Fitting a minibinder to a histidine kinase surface

The binder covers a patch of β-strands and adjoining loops, with the edge of one helix, on a HAMP domain-containing histidine kinase from Bacteroidota.

Target sequence: MQIQQITSTLFPPKNPTLHTIVNELIHDAAALAVHNRNFVINNIPADLRIEANGTIVTSVLSKLFNTVFRHTQNSGILISAKVYGMVVLVQVKSNGQISPALPEDLGHASQKARTTGGVVEVVHYENKEASVAYCFLNVAAVA

Starting binder: MSEAFKKIIKELEKIYNGEDDENFEYKEEFTPEEIRLFLKYLTKFILNGDLEALRKIIEIFFQ

Predicted starting complex, target first:
């Protein structure tokens, strides 16, 4: 067990799946989601691999999830992805009480996404529903 | 530009014009800002059916 843990720390798997990244982020934010009485479902396709910089994608998703989880209460939160060639579109949908500050606080996630060539957008926002998306090019950073 | 990106552009052109036009000229290179705007409008089109977003995408790909 210690050898596997040490090896995984020193030599992380290349091209992680997005599903694994999202599971880890949900686990890391679990206390926040539970505090606000949210239930989170990871509906990311299990075989979607991240060819882009996984650290950067993880950083943007971490900010996005924490912002949405903090601003949503008593909600089902569904995380899904659509793939169009090299374009990956991650959608976070909630159907509960949503803070009016959510669009403003997404500005920080949007700023981080821009530094990595992606975008974060509020796609749908109403009293009891919100849909936020992170869209990026899933290509290796070459040269 | 990858073949996948060209495929997306071709499908969007069909939706916009209503036909497959093999003489349709594609922009070969994009600035980082153009790519960002493309992703922004693509997201709005796919998730909301925003036809104005589709029009903006077409404008990005014409010179």
């Amino acid at each position: 067990m210690q050898i596997q843990q040490i090896t995984s720390t020193l030599f992380p798997p290349k091209n992680p799946t997005l599903h694994t990244i999202v599971n880890e982020l949900i686990h890391d934010a679990a206390a926040l989601a539970v505090h606000n009485r949210n239930f989170v479902i990871n509906n990311i396709p299990a075989d979607l691999r991240i060819e882009a910089n996984g650290t950067i994608v993880t950083s943007v998703l971490s900010k996005l999830f924490n912002t949405v989880f903090r601003h949503t209460q008593n909600s089902g939160i569904l995380i899904s992805a659509k793939v169009y060639g090299m374009v990956v579109l991650v959608q976070v949908k909630s159907n509960g009480q949503i803070s009016p500050a959510l669009p403003e606080d997404l500005g920080h996630a949007s700023q981080k996404a821009r530094t990595t060539g992606g975008v974060v957008e509020v796609v749908h926002y109403e009293n009891k529903e919100a849909s936020v998306a992170y869209c990026f090019l899933n290509v290796a950073a070459v040269a | 530009m990858s073949e996948a990106f060209k495929k997306i552009i071709k499908e969007l052109e069909k939706i916009y014009n209503g036909e497959d036009d093999e003489n349709f000229e594609y922009k070969e290179e994009f600035t980082p800002e153009e790519i960002r705007l493309f992703l922004k409008y693509l997201t709005k089109f796919i998730l909301n059916g925003d036809l104005e977003a589709l029009r903006k995408i077409i404008e990005i790909f014409f010179q």

Nothing here is measured: the structures are computed, and each change in binding reflects a model's assessment of the interface. Each variant is compared with the template, the best design so far. Residues numbered up to 63 are the binder's, and all higher numbers belong to the target.

1. Problem: In the binder's first helix, Ala4 grazes Met86; in its second, Asn48 rests on Val123 and hydrogen-bonds to its backbone. What does p.Ala4Ser + p.Asn48Ala do? Solution: It is predicted to diminish binding. The model cannot place the variant reliably, and neither substitution can be singled out.

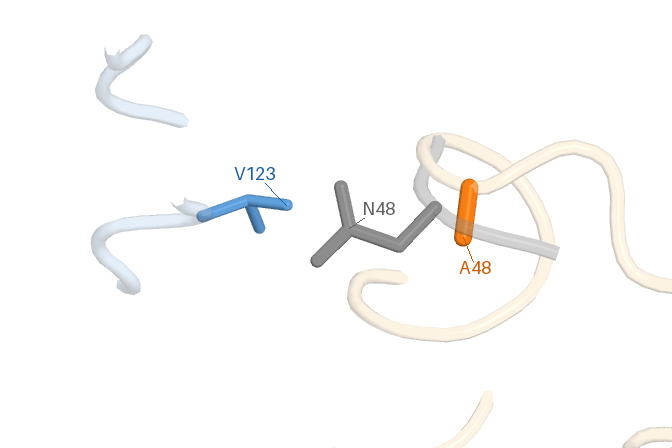
The p.Asn48Ala site beside target Val123, with the old side chain gray, the new one orange and the target blue. Throughout, dashed lines are the polar contacts of just the one model drawn; the text goes by what most predictions agree on, which may be fewer bonds.

2. Problem: Phe38 brushes Val87, Lys40 lies against Glu121, Lys44 forms a salt bridge with Glu121, and Leu47 contacts Lys82, Leu89, Gln91 and Val123. How does p.Phe38Tyr + p.Lys40Tyr + p.Lys44Leu + p.Leu47His fare? Solution: The result is a large predicted loss, with no dependable pose. Polar histidine may suit leucine's partly greasy site poorly.

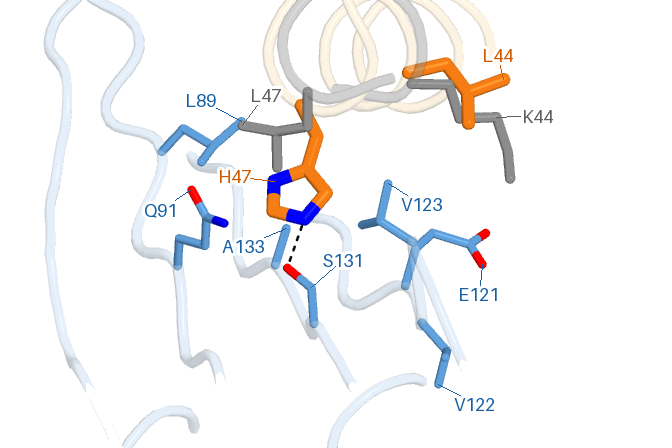
p.Leu47His and p.Lys44Leu near target Leu89, Gln91, Glu121 and Val123.

3. Problem: Arg36 lies against Val119 and the like-charged Arg114, while Leu39 nestles among Val87, Val119, Cys135, Phe136 and Leu137. What follows from p.Arg36Met + p.Leu39Ile? Solution: Predicted binding falls sharply, and the placement is uncertain. Isoleucine branches closer to the backbone than leucine and may fit this hydrophobic hollow badly.

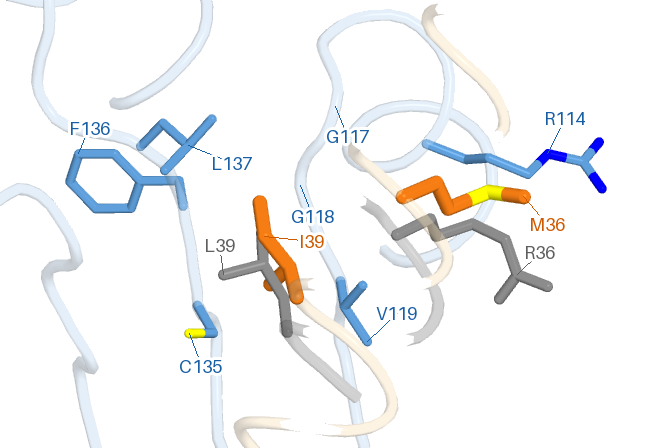
p.Leu39Ile and p.Arg36Met with target Arg114, Val119, Cys135 and Leu137.

4. Problem: Phe5 covers Met86, Ile8 meets Tyr84 and Val87, Glu33 has no lasting contact, and Lys40 adjoins Glu121. What about p.Phe5Arg + p.Ile8Met + p.Glu33Asp + p.Lys40Gln? Solution: This is a predicted loss, without a trustworthy pose. Placing a charge beside Met86, or removing one beside acidic Glu121, could contribute.

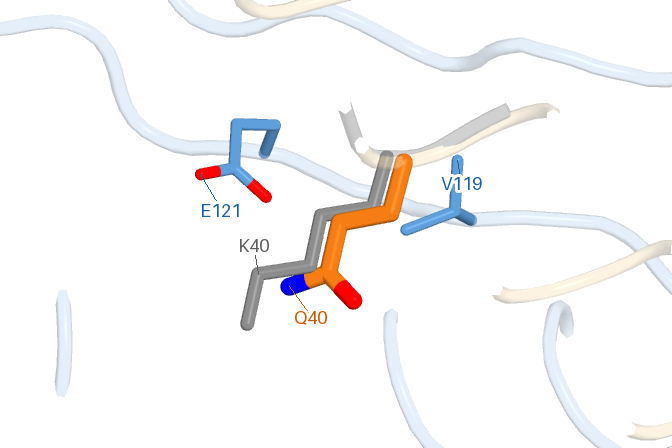
p.Lys40Gln beside target Val119 and Glu121.

5. Problem: Leu42 sits on Val87, which Phe38 only skims. How does p.Phe38Tyr + p.Leu42Ile compare? Solution: The pair is predicted to diminish binding. Both changes are chemically modest, and no reliable structure emerges to explain the result.

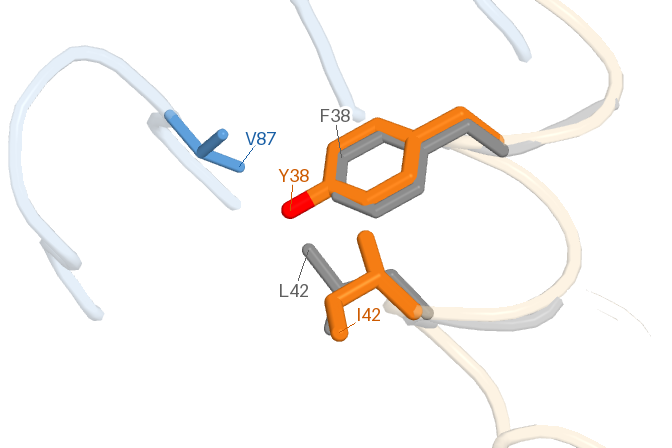
p.Leu42Ile and p.Phe38Tyr around target Val87.

6. Problem: Ala4 grazes Met86, and Leu39 fills the hollow around Val119 and Cys135. What comes of p.Ala4Leu + p.Leu39Val? Solution: A large predicted loss follows, with the pose unresolved. Valine is shorter and, like isoleucine, β-branched, again suggesting that the hollow prefers leucine's shape.

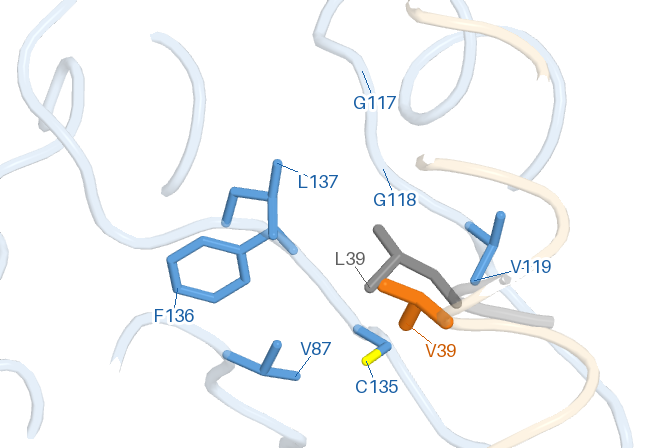
p.Leu39Val laid onto the template's pose, near target Val87, Val119, Cys135 and Leu137.

7. Problem: Phe5 touches Met86, Ile8 touches Tyr84 and Val87, Leu42 touches Val87, and Leu47 spans Lys82, Leu89, Gln91 and Val123. What does p.Phe5Ile + p.Ile8Thr + p.Leu42Ile + p.Leu47Ile do? Solution: Predicted binding is about unchanged, and the template stays. Ile5 moves to Leu137, Thr8 keeps Tyr84, Ile42 keeps Val87, and Ile47 loses only Lys82. New packing by Ala4 and Phe38 may offset losses elsewhere, including the Lys44 salt bridge.

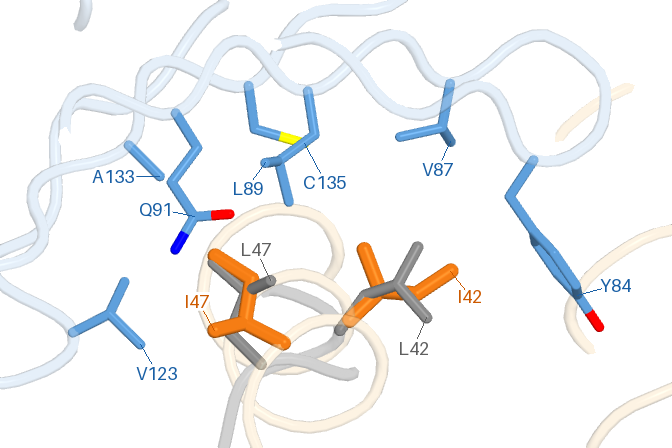
p.Leu47Ile and p.Leu42Ile against target Val87, Leu89, Gln91 and Val123.

8. Problem: Ala4 skims Met86, Leu42 rests on Val87, and Lys44 pairs with Glu121. How does p.Ala4Ser + p.Leu42Phe + p.Lys44Leu fare? Solution: It gives a predicted gain and becomes the template. Phe42 reaches Tyr84 as well as Val87, while Ser4 brushes Gly85 and Met86, and Leu44 brushes Val122 and Val123. The ring's broader coverage may help, and the salt bridge appears dispensable.

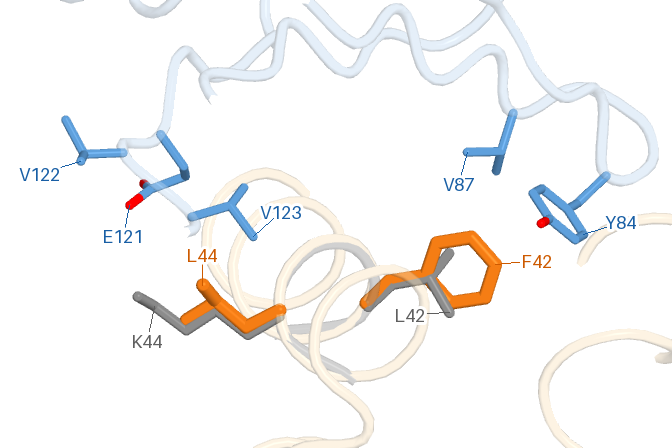
p.Leu42Phe and p.Lys44Leu with target Tyr84, Val87, Glu121 and Val123.

9. Problem: Phe38 grazes Val87, Thr43 sits on Leu89, and Asn48 bonds to the Val123 backbone. What follows from p.Phe38Met + p.Thr43Tyr + p.Asn48Val? Solution: The variant is predicted to diminish binding greatly and has no clear pose. Tyrosine may be too bulky for threonine's place against the strands.

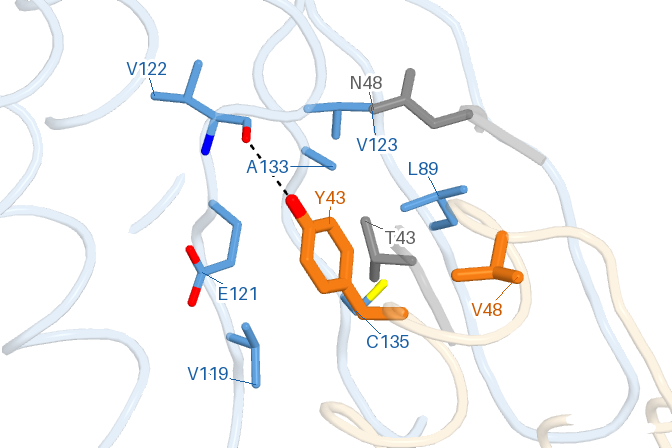
p.Thr43Tyr and p.Asn48Val near target Leu89, Glu121 and Val123.

10. Problem: Ile8 lightly touches Tyr84 and Val87, Ile35 skims Leu137, Arg36 meets Arg114 and Val119, and Lys40 meets Glu121. What about p.Ile8Phe + p.Ile35Leu + p.Arg36Val + p.Lys40Trp? Solution: The outcome is a predicted loss. The binder docks differently, with Phe8 on Arg114, Leu35 around Val119 and Val123, Val36 on Tyr84, Val87 and Leu89, and Trp40 on Met86. Extra hydrophobic surface may encourage this alternative arrangement.

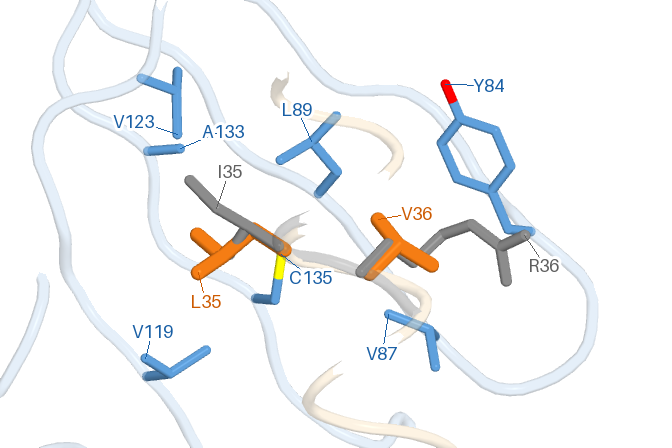
p.Arg36Val and p.Ile35Leu near target Tyr84, Val87, Leu89 and Val119, with the old binder laid onto the new pose.

11. Problem: Met1 grazes Met86, Asn48 bonds to the Val123 backbone, and Lys10 and Phe62 make no regular target contact. What does p.Met1His + p.Lys10Arg + p.Asn48Gly + p.Phe62Ile do? Solution: It is predicted to boost binding and is carried forward. His1 settles on Met86, Gly48 just reaches Val123, and Phe42 adds Leu89; Arg10 and Ile62 stay clear. Closer packing may be responsible, and the Asn48 hydrogen bond seems unnecessary here.

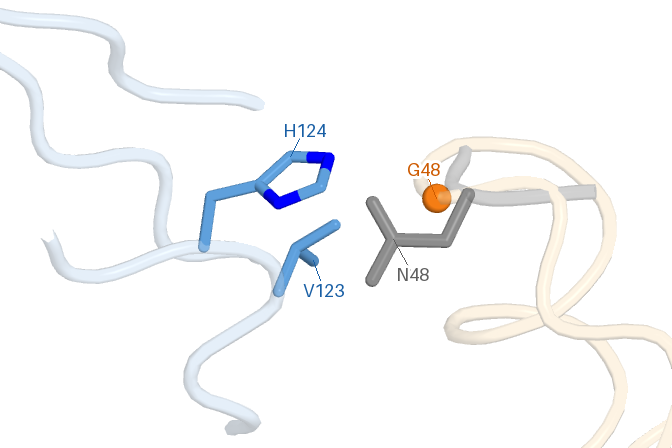
p.Asn48Gly beside target Val123 and His124.

12. Problem: Phe5 covers Met86, Arg36 meets Arg114 and Gly117, Leu39 occupies its hollow, and Leu47 lies over Leu89 and its neighbors. How does p.Phe5Asp + p.Arg36Asn + p.Leu39Pro + p.Leu47Gly compare? Solution: The predicted loss is large, with no credible placement. Three hydrophobic contacts are altered at once, and proline and glycine probably destabilize the second helix.

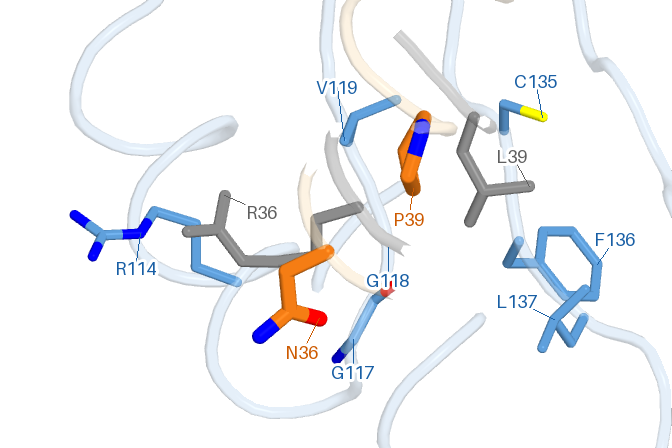
p.Leu39Pro and p.Arg36Asn laid onto the template's pose, near target Arg114, Val119 and Cys135.

13. Problem: Phe5 rests on Met86, while Asn17 has no persistent target contact. What comes of p.Phe5Leu + p.Asn17Ser? Solution: A predicted gain makes this the new template. Leu5 lightly touches Val87 and Leu137, His1 shifts from Met86 to Val139, and Ser17 remains off the interface. The smaller leucine may let the first helix settle differently, though the contacts offer no clear explanation.

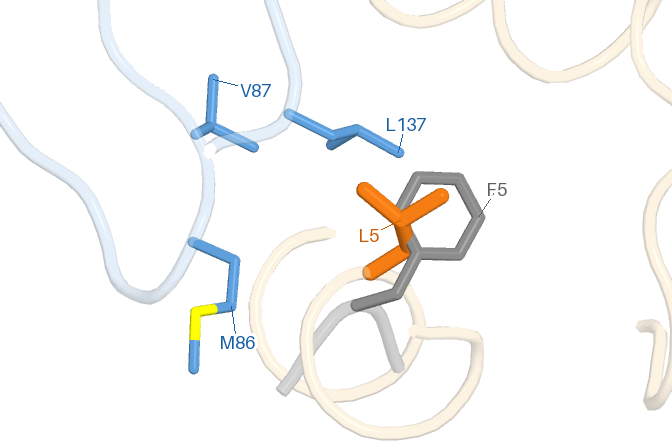
p.Phe5Leu among target Met86, Val87 and Leu137.

14. Problem: Ile8 contacts Tyr84 and Val87, Leu44 skims Glu121 through Val123, and Leu47 contacts Lys82, Leu89, Gln91 and Val123. What about p.Ile8Val + p.Leu44Ile + p.Leu47Gln? Solution: Predicted binding drops steeply. Val8 only brushes Tyr84 and Gly85, and Ile44 loses contact. Gln47 keeps Val123 and hydrogen-bonds to Gln91, but both it and Phe42 leave Leu89. The new bond probably cannot repay the lost packing.

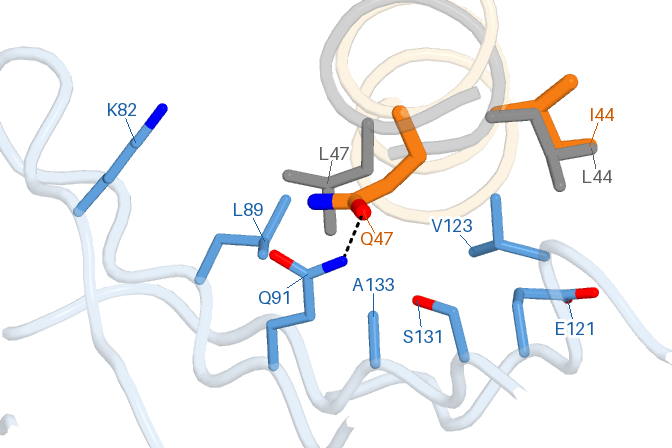
p.Leu47Gln and p.Leu44Ile near target Leu89, Gln91, Glu121 and Val123.

15. Problem: Arg36 adjoins Arg114 and Val119, Phe42 covers Tyr84, Val87 and Leu89, and Leu47 keeps its usual partners. What does p.Arg36Ser + p.Phe42Ile + p.Leu47Tyr do? Solution: Predicted binding holds level, so the template stands. Tyr47 retains leucine's contacts, adds Ala133 and hydrogen-bonds to the Leu89 backbone. This, with relief of charge repulsion at Arg114, may balance the lighter packing of Ser36 and Ile42.

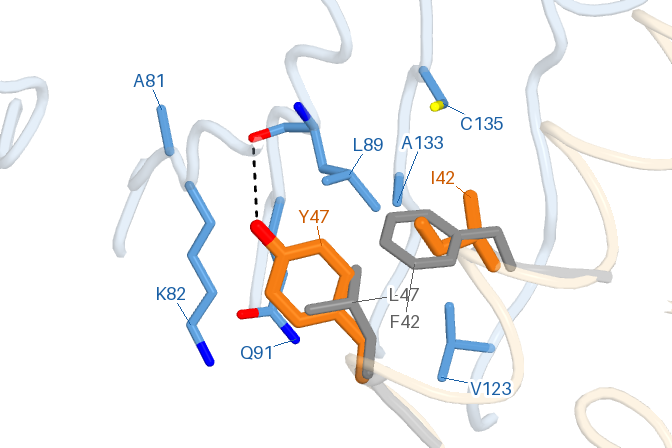
p.Leu47Tyr and p.Phe42Ile with target Lys82, Val87, Leu89 and Ala133.

16. Problem: Arg36 lies by Arg114 and Val119, Lys40 by Glu121, Ile46 on Tyr84, and Gly48 just beside Val123. How does p.Arg36Asp + p.Lys40Asn + p.Ile46Tyr + p.Gly48Glu fare? Solution: It brings a large predicted loss and no settled pose. Although aspartate might complement Arg114, losing the lysine near Glu121 or crowding Tyr84 could outweigh that.

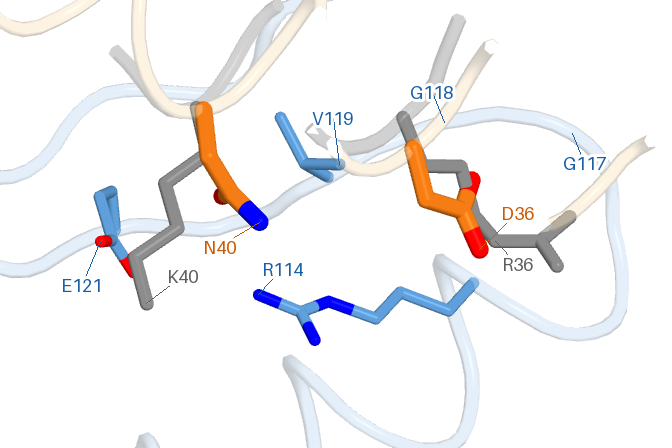
p.Arg36Asp and p.Lys40Asn near target Arg114, Val119 and Glu121.

The best design is variant 13, which also inherits the substitutions of variants 8 and 11. It shows a large predicted gain over the start and a confidently modelled interface, in which Ser4 hydrogen-bonds to the Met86 backbone.

Final binder: HSESLKKIIRELEKIYSGEDDENFEYKEEFTPEEIRLFLKYFTLFILGGDLEALRKIIEIFIQ

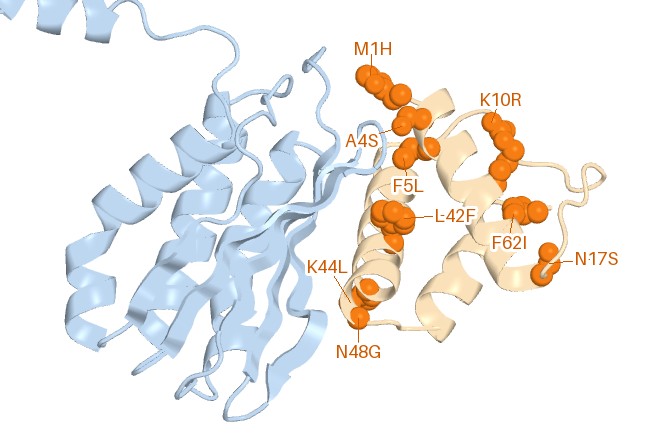
The final complex, with the target pale blue, the binder pale orange and side chains that differ from the start as orange spheres.

Because substitutions always come in groups, preferences at single positions are inferences. The predictions favor a largely hydrophobic second helix laid across the target's strands. It carries leucine at 39 in the hollow by Val119 and Cys135, phenylalanine at 42 over Tyr84, Val87 and Leu89, compact threonine at 43, and leucine at 47, where isoleucine or tyrosine also seems tolerable. Ile8 and Ile46 cover Tyr84, and Ile35 covers Leu137. Lysine at 40 is worth keeping beside Glu121, since every variant replacing it is a predicted loss, whereas the polar contacts of Lys44 and Asn48 appear expendable.

The predictions disfavor β-branched residues or proline at 39, a large ring at 43, charged residues at 5, and side chains at 47 that give up packing against Leu89.